Helical minibinder variants against Chitinophaga DsbC

The most distinctive residue of this site was a cysteine in a proline-rich loop, with a hydrophobic helical patch nearby. The target was the disulphide bond corrector protein DsbC from Chitinophaga, possibly just one domain of it.

Target sequence: MKKISFTLMLLLTGLFTAFGHTATPAPQPIQWRYSAQKTGNGEAILRITATLADGWHLFALNNPANSPVRMAFTFLPDPDYRMEGNVSQPEPITRFEKLFGADISYFENEVVFQQKVRLTGKTATVKGNIEFTVCGPRQCLPPETIAFSIFIK

Starting minibinder, 78 residues: DEEEEEIDEEEIVEILKEILKAVESGNGDLAEELRKVEELLEEAKDEDDDELYAAASLLYNWLKRKLYEQAAREEAQQ

A model of the two together, with the target as the first chain:
């Protein structure tokens, strides 16, 4: 008998708790944290931090847009602020992936994305979305889009 | 007499390239491509090939989203 895949075992465990086994919550493969810091002269930096479970990868911003590994930030327009430049990322890990015929870039453990913002007044709330994909050692999860709201005091 | 049963890495790469090409062109049958990827997933499970399984699951999830978007777009245009 072939081994039951990790994904199948997780689903079966979650559906059948009758044997005294409780469904064990799957480890959260990624958690997001947000902060902002004023930098003077009406400017601020947003910091968007992803923390990854051991063995999981977050695909980086610099991968091909027309591909399954697309990542994107969207910031909602608001008169209280203006984005300056693009989201920056640290140096990602890059590997040639034979299946895509291209170098693919990703992060492990922890990554901080940064975005400069010009403020109109003293405070602002920056809202937006992150579209991203994470892969673990045995599977990739569906692409997710999450909303964020970052208060700049 | 059975042929060599294991799909070699190069054949799998070619299948995935065809799927990416069909998605990129917008003219491919996305449902048929999803079926092909489902077969790759079953093969990867049968061979206990974690690397193939991860790659195939990435394409599976991407195609599912594209199919959903296509269906939503068609509904909005009726």
């Amino acid at each position: 008998m072939k081994k039951i895949s990790f994904t199948l075992m997780l689903l079966l465990t979650g559906l059948f708790t009758a044997f005294g086994h409780t469904a064990t919550p799957a480890p959260q493969p990624i958690q997001w944290r947000y902060s902002a810091q004023k930098t003077g002269n009406g400017e601020a930096i947003l910091r968007i931090t992803a923390t990854l479970a051991d063995g999981w990868h977050l695909f980086a911003l610099n991968n091909p847009a027309n591909s399954p590994v697309r990542m994107a930030f969207t910031f909602l327009p608001d008169p209280d602020y203006r984005m300056e430049g693009n989201v920056s990322q640290p140096e990602p890990i890059t590997r040639f992936e034979k299946l895509f015929g291209a170098d693919i870039s990703y992060f492990e453990n922890e990554v901080v994305f940064q975005q400069k913002v010009r403020l109109t007044g003293k405070t602002a709330t920056v809202k937006g979305n992150i579209e991203f994909t994470v892969c673990g050692p045995r599977q990739c999860l569906p692409p997710e889009t999450i909303a964020f709201s970052i208060f700049i005091k | 007499d059975e042929e060599e049963e294991e799909i070699d890495e190069e054949e799998i790469v070619e299948i995935l390239k065809e799927i990416l090409k069909a998605v990129e062109s917008g003219n491919g049958d996305l449902a048929e491509e999803l079926r092909k990827v489902e077969e790759l997933l079953e093969e990867a499970k049968d061979e206990d090939d974690d690397e193939l399984y991860a790659a195939a699951s990435l394409l599976y999830n991407w195609l599912k989203r594209k199919l959903y978007e296509q269906a939503a777009r068609e509904e909005a245009q009726q």

All structures and outcomes here were computed from modelled interfaces, and none was measured.

Initially, binder helix 1 met the target's Lys98 and Leu99, while helix 3 ran along the loop holding target Cys140. Each variant was built on and compared with the parent, meaning the best design up to that point.

Variant 1. L59E and N61L were predicted to be damaging. Binder Asn61 had hydrogen-bonded to the backbone of target Cys140, and binder Leu59 had grazed target Phe100. The variant could not be placed reliably, but a charge beside that aromatic ring may have been costly.

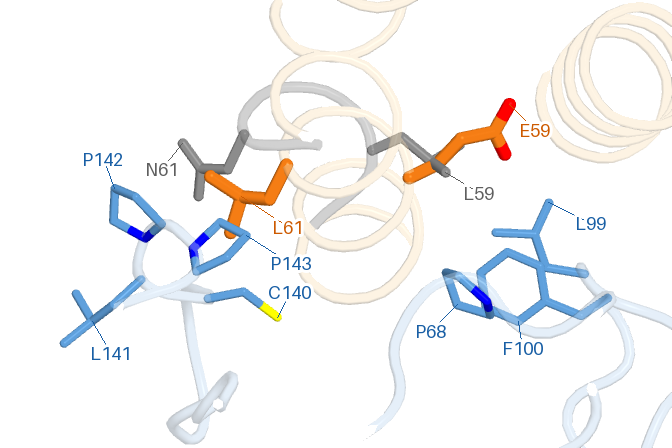
N61L and L59E near target Phe100, Cys140 and Pro142, with old side chains gray, new ones orange and target residues blue. In every panel, a dashed line is a polar contact in that particular model; a bond that most other predictions lack is treated as absent in the text.

Variant 2. I12M, L20Y, E24M and L58E gave a poorer predicted binder. Binder Ile12 had rested on target Leu99, and binder Leu58 against target Phe59, Pro68, Phe100 and Cys140. No dependable complex emerged, possibly because glutamate is hard to bury in such nonpolar surroundings.

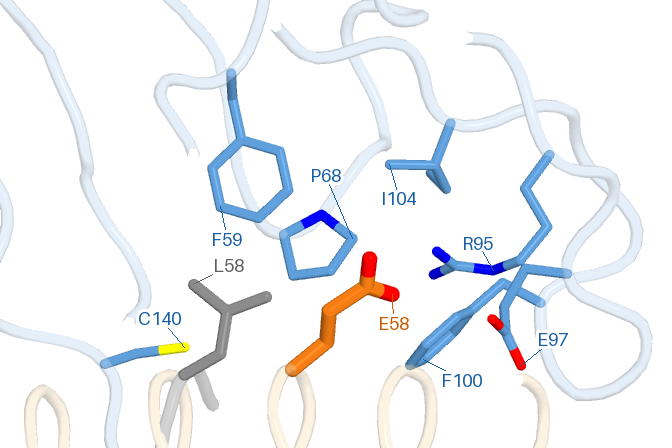
L58E among target Phe59, Pro68, Phe100 and Cys140.

Variant 3. L20F, E51L, Y53F and L58V were expected to hurt. Binder Tyr53, which had leaned on target Gln139, lost its hydroxyl, and position 58 gained a beta-branched residue, less suited to a helix. With the binding mode unresolved, neither could be singled out.

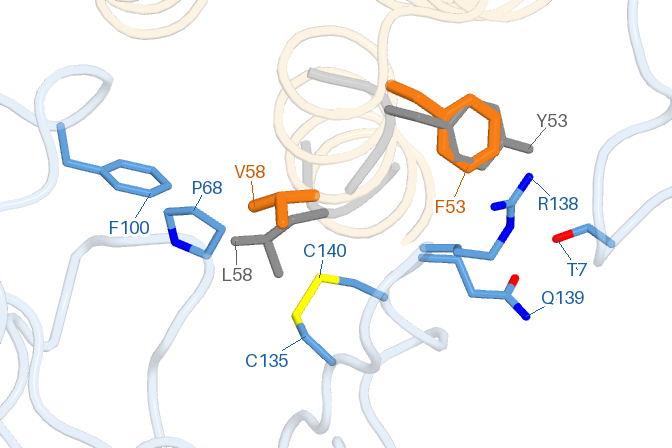
L58V and Y53F, overlaid on the parent's pose, near target Phe100, Gln139 and Cys140.

Variant 4. With K45L, D46K and W62V, the design was predicted to bind more weakly. Of these binder residues, only Trp62 had made steady contact, covering target Ser67 and Pro68. The model found no convincing placement, and valine was probably too small to replace a ring against proline.

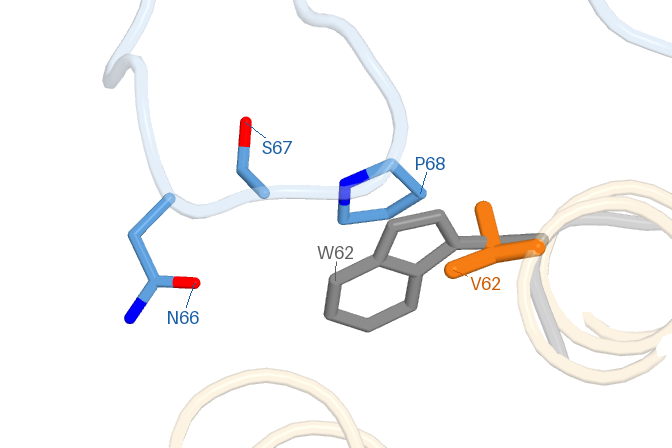
W62V, overlaid on the parent's pose, beside target Asn66, Ser67 and Pro68.

Variant 5. D50H, E51R, L58F and N61H were predicted to be damaging. The edits removed the acid with which binder Asp50 had paired with target Arg138, and enlarged two side chains next to target Cys140. Crowding was plausible, though the complex was too uncertain to show it.

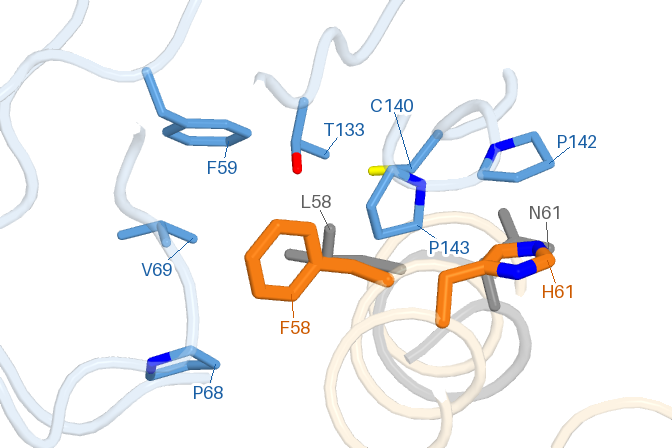
L58F and N61H near target Pro68, Cys140 and Pro142.

Variant 6. E24R, E51Y and L58D made a poorer predicted binder, again without a trustworthy pose. Binder Glu24 and Glu51 had lacked stable contacts, so suspicion fell on the aspartate facing the target's hydrophobic patch.

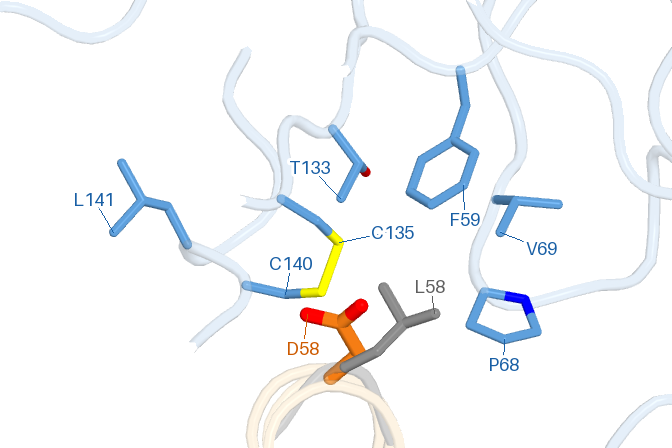
L58D, overlaid on the parent's pose, near target Phe59, Pro68 and Cys140.

Variant 7. E9A, D50Y and L58F were expected to hurt. Binder Glu9 and Asp50 had formed salt bridges with target Lys98 and Arg138, and neither replacement carried a charge. The modelled placement was unreliable, so those losses could not be separated from the added bulk at 58.

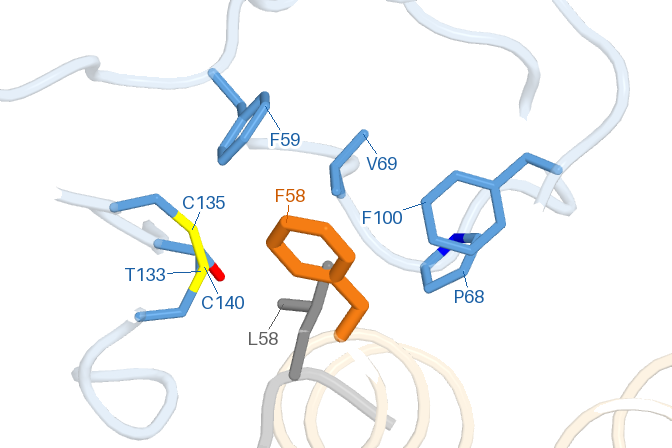
L58F among target Phe59, Pro68, Phe100 and Cys140.

Variant 8. Weaker binding was predicted for E9P, L58A and N61H. Proline removed the acid that had reached target Lys98 and may have distorted binder helix 1. Both other edits changed residues touching target Cys140, and no clear arrangement resulted.

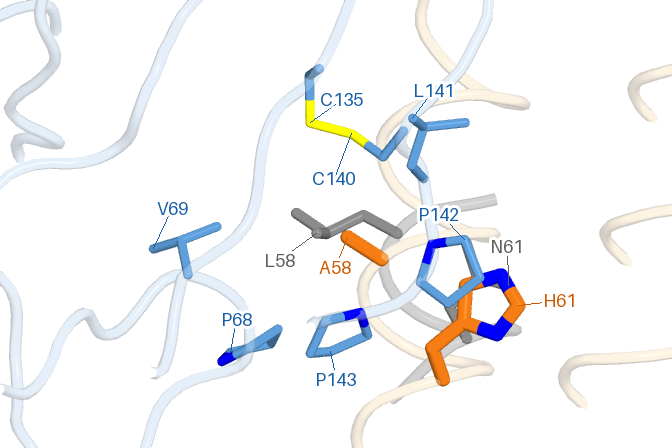
L58A and N61H near target Pro68, Cys140 and Pro142.

Variant 9. L58F and R65E were predicted to be damaging. Binder Arg65 had formed a salt bridge with target Glu131, so reversing its charge probably introduced repulsion. The pose was undetermined, as in both earlier variants with phenylalanine at 58.

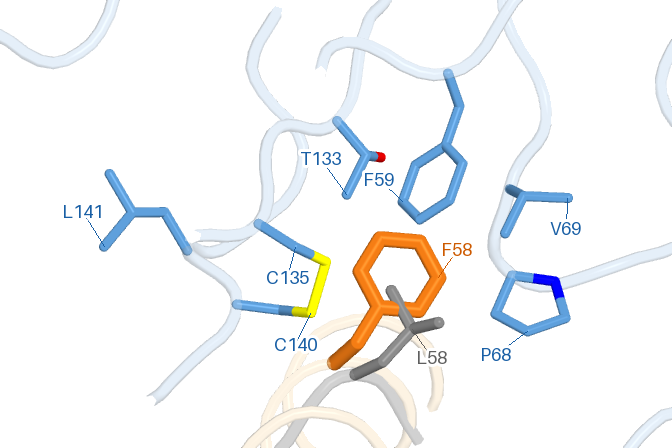
L58F, overlaid on the parent's pose, near target Phe59, Pro68 and Cys140.

Variant 10. S57E and L58A yielded a poorer predicted binder. Binder Ser57 had hydrogen-bonded to the backbone of target Cys140. Glutamate may have been too long for that spot, and alanine offered less packing than leucine, but no credible complex was available to check either idea.

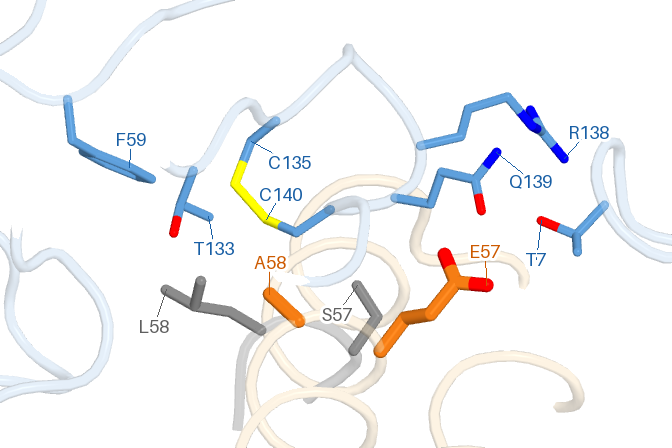
L58A and S57E, overlaid on the parent's pose, near target Phe59, Gln139 and Cys140.

Variant 11. With E24Q and E75G, the design was predicted to bind much more tightly, and it became the parent. Binder Glu24 had made no lasting contact, whereas Gln24 packed against target Asn66 and formed hydrogen bonds involving both backbones. Binder Lys17 and Leu20 also settled onto target Leu99. Position 75 stayed off the interface, making the amide, which can donate hydrogen bonds, the likelier contributor, though it was not tested alone.

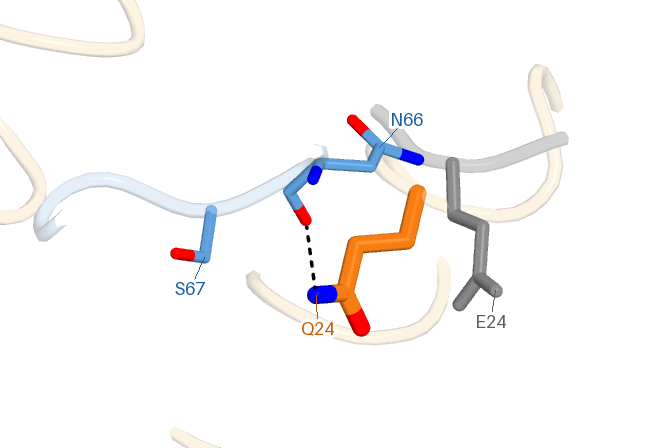
E24Q beside target Asn66 and Ser67.

Variant 12. E9Q, D50T, L58I and R65L were expected to hurt badly. Binder Glu9 no longer had a steady contact in this parent, but Asp50 had touched target Arg138, and Arg65 had reached target Glu131 and Pro143. Losing that salt bridge and branching the side chain at 58 could both have contributed to the poorly defined complex.

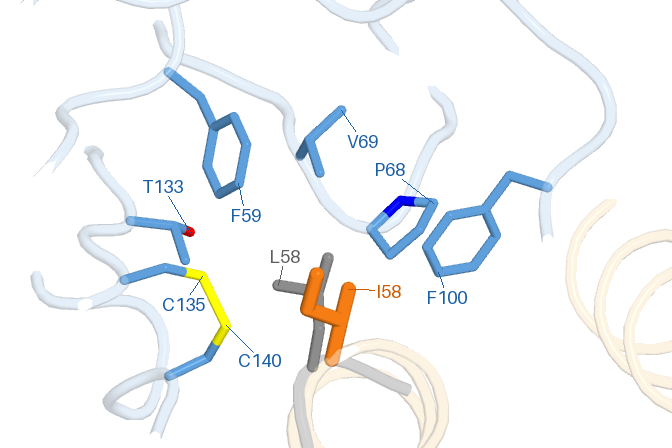
L58I among target Phe59, Pro68, Phe100 and Cys140.

Variant 13. L16F, L58M and N61V gave a far poorer predicted binder, with no settled pose. Binder Leu16 had only brushed target Leu99. Valine at 61 could not repeat asparagine's hydrogen bond to target Cys140 and was perhaps too short to compensate by packing.

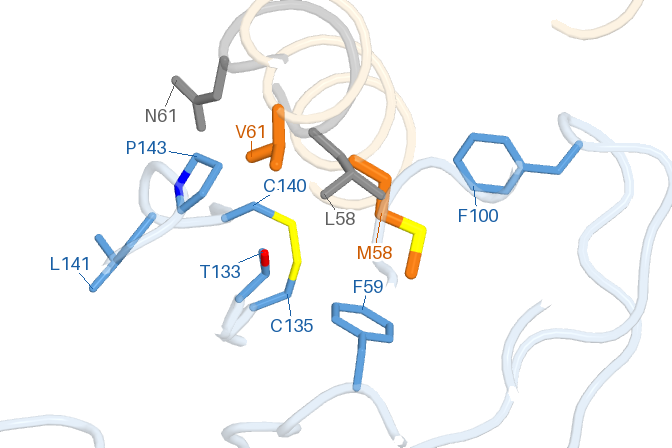
L58M and N61V near target Phe100, Cys140 and Pro143.

Variant 14. K17S, E51H, A55M and N61F were predicted to be advantageous, and all were carried forward. Binder Ser17 hydrogen-bonded to the backbone of target Leu99, where lysine had only packed. Binder Glu51 had sat near the like-charged target Glu97, and His51 turned that into a hydrogen bond. Binder Met55 reached target Glu97 and Phe100, beyond alanine's range, while Phe61 spread over target Leu141, Pro142 and Pro143. Together these gains apparently outweighed the losses, which included the hydrogen bonds from binder positions 57 and 61 to target Cys140.

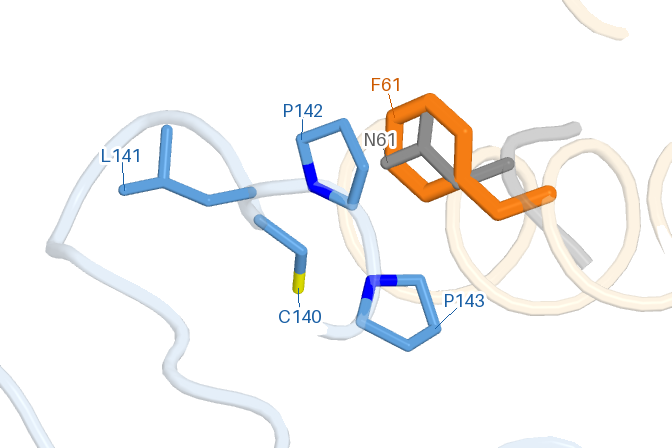
N61F against target Cys140, Leu141, Pro142 and Pro143.

Variant 15. D50F, A56L, L58N and F61G were predicted to be severely damaging. Binder Asp50 could no longer pair with target Arg138, and position 58 became polar. Glycine stripped away the ring covering target Leu141 to Pro143 and probably loosened the helix, although the pose was too doubtful to assign blame.

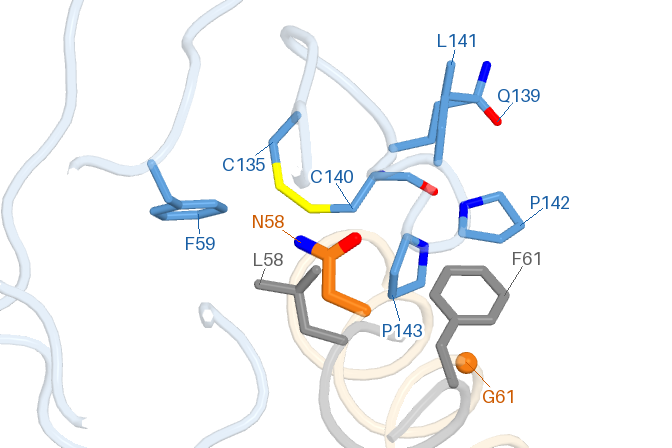
L58N and F61G, overlaid on the parent's pose, near target Cys140, Leu141 and Pro142.

Variant 16. D50E, Y53L, R65K and K66S made a poorer predicted binder. Binder Glu50 kept the salt bridge to target Arg138, and Leu53 grazed that residue as tyrosine had. However, binder Lys65 failed to hold target Glu131, and Phe61 slipped off target Pro143. Arginine's longer, forked side chain may have mattered here.

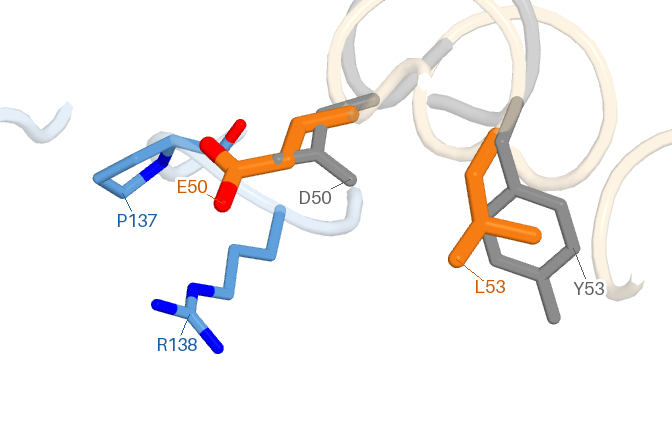
D50E and Y53L near target Pro137 and Arg138.

Variant 17. E10Q, D50K, A54K and F61M were predicted to be tolerated, with little net change, so the parent stayed. Binder Lys50 lost the salt bridge to target Arg138, but Lys54 lay along target Arg138 to Cys140 and hydrogen-bonded to the backbone of target Gly136. Binder Met61 covered target Cys140 to Pro142, missing Pro143. Gains and losses seemed to cancel.

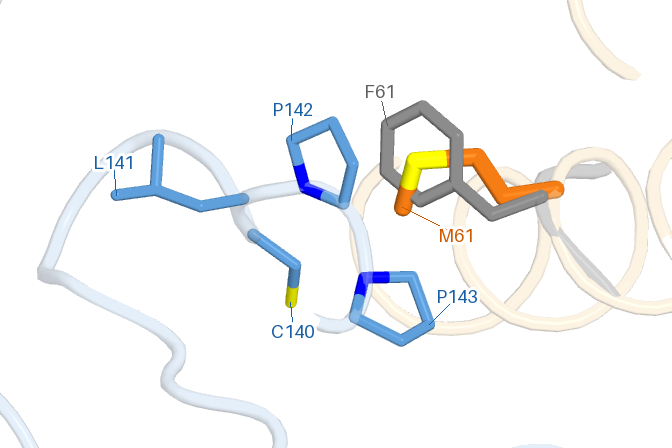
F61M against target Cys140, Leu141, Pro142 and Pro143.

Variant 18. Much weaker binding was predicted for L16M, Q24R, A54D and L58G. The edits replaced binder residues that had packed against target Leu99, hydrogen-bonded to Asn66, touched Gln139 and filled the space beside Cys140, respectively. No reliable complex remained, and glycine may also have destabilised helix 3.

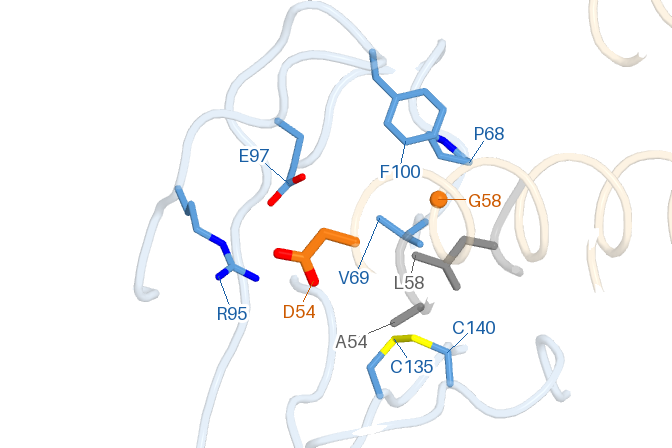
L58G and A54D near target Glu97, Phe100 and Cys140.

Variant 19. E6H, L58A and W62F were expected to help, and this design became the parent. Binder His6 made no stable contact. Binder Phe62 still covered target Asn66 to Pro68, though without tryptophan's hydrogen bond to the Ser67 backbone. Binder Ala58 kept only target Cys140, while Met55 added target Leu99. L58A had appeared in two poorer variants, so perhaps Met55 and Phe61 now made leucine unnecessary. The contacts did not clearly explain the gain.

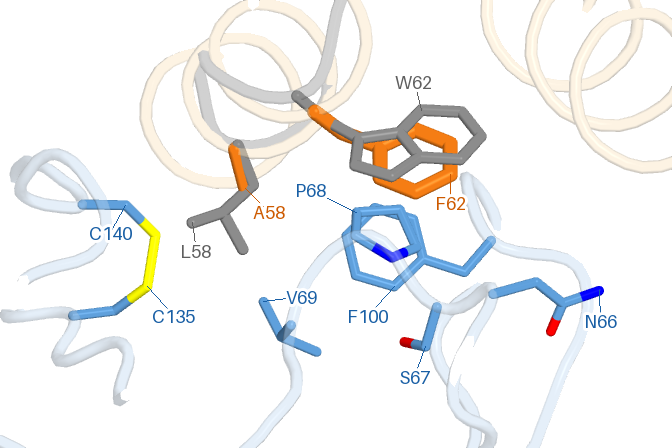
L58A and W62F near target Ser67, Pro68, Phe100 and Cys140.

Variant 19 was the best overall, a far better predicted binder than the start, with a confidently modelled interface. It carried E6H, K17S, E24Q, E51H, A55M, L58A, N61F, W62F and E75G.

Final sequence: DEEEEHIDEEEIVEILSEILKAVQSGNGDLAEELRKVEELLEEAKDEDDDHLYAMASALYFFLKRKLYEQAAREGAQQ

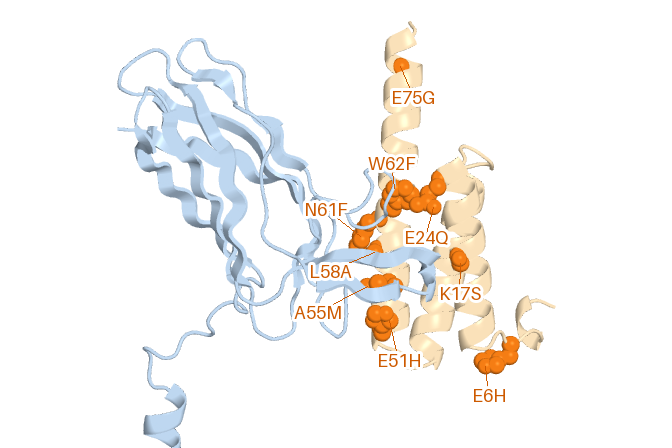
The final complex, with the target pale blue, the binder pale orange and side chains that differ from the start as orange spheres.

For this target, the predictions favored nonpolar coverage with a few well-placed polar partners. Binder Leu16, Leu20 and Met55 covered the target's Leu99 and Phe100. An aromatic ring at binder position 62 suited target Pro68, and a large hydrophobic side chain at 61 suited target Leu141 to Pro143. Position 58, facing target Cys140, did best as leucine at first and as alanine once its neighbours had changed.

Around that core, the models favored binder Gln24 for target Asn66, Ser17 for the Leu99 backbone, His51 for Glu97 and Arg65 for Glu131. An acid at binder position 50 suited target Arg138 but appeared replaceable.

The predictions argued against charged, polar, aromatic or beta-branched residues at binder position 58, glycine at 58 or 61, valine at 61 or 62, and giving up Arg65. Every variant combined several edits, so each of these preferences remained an inference.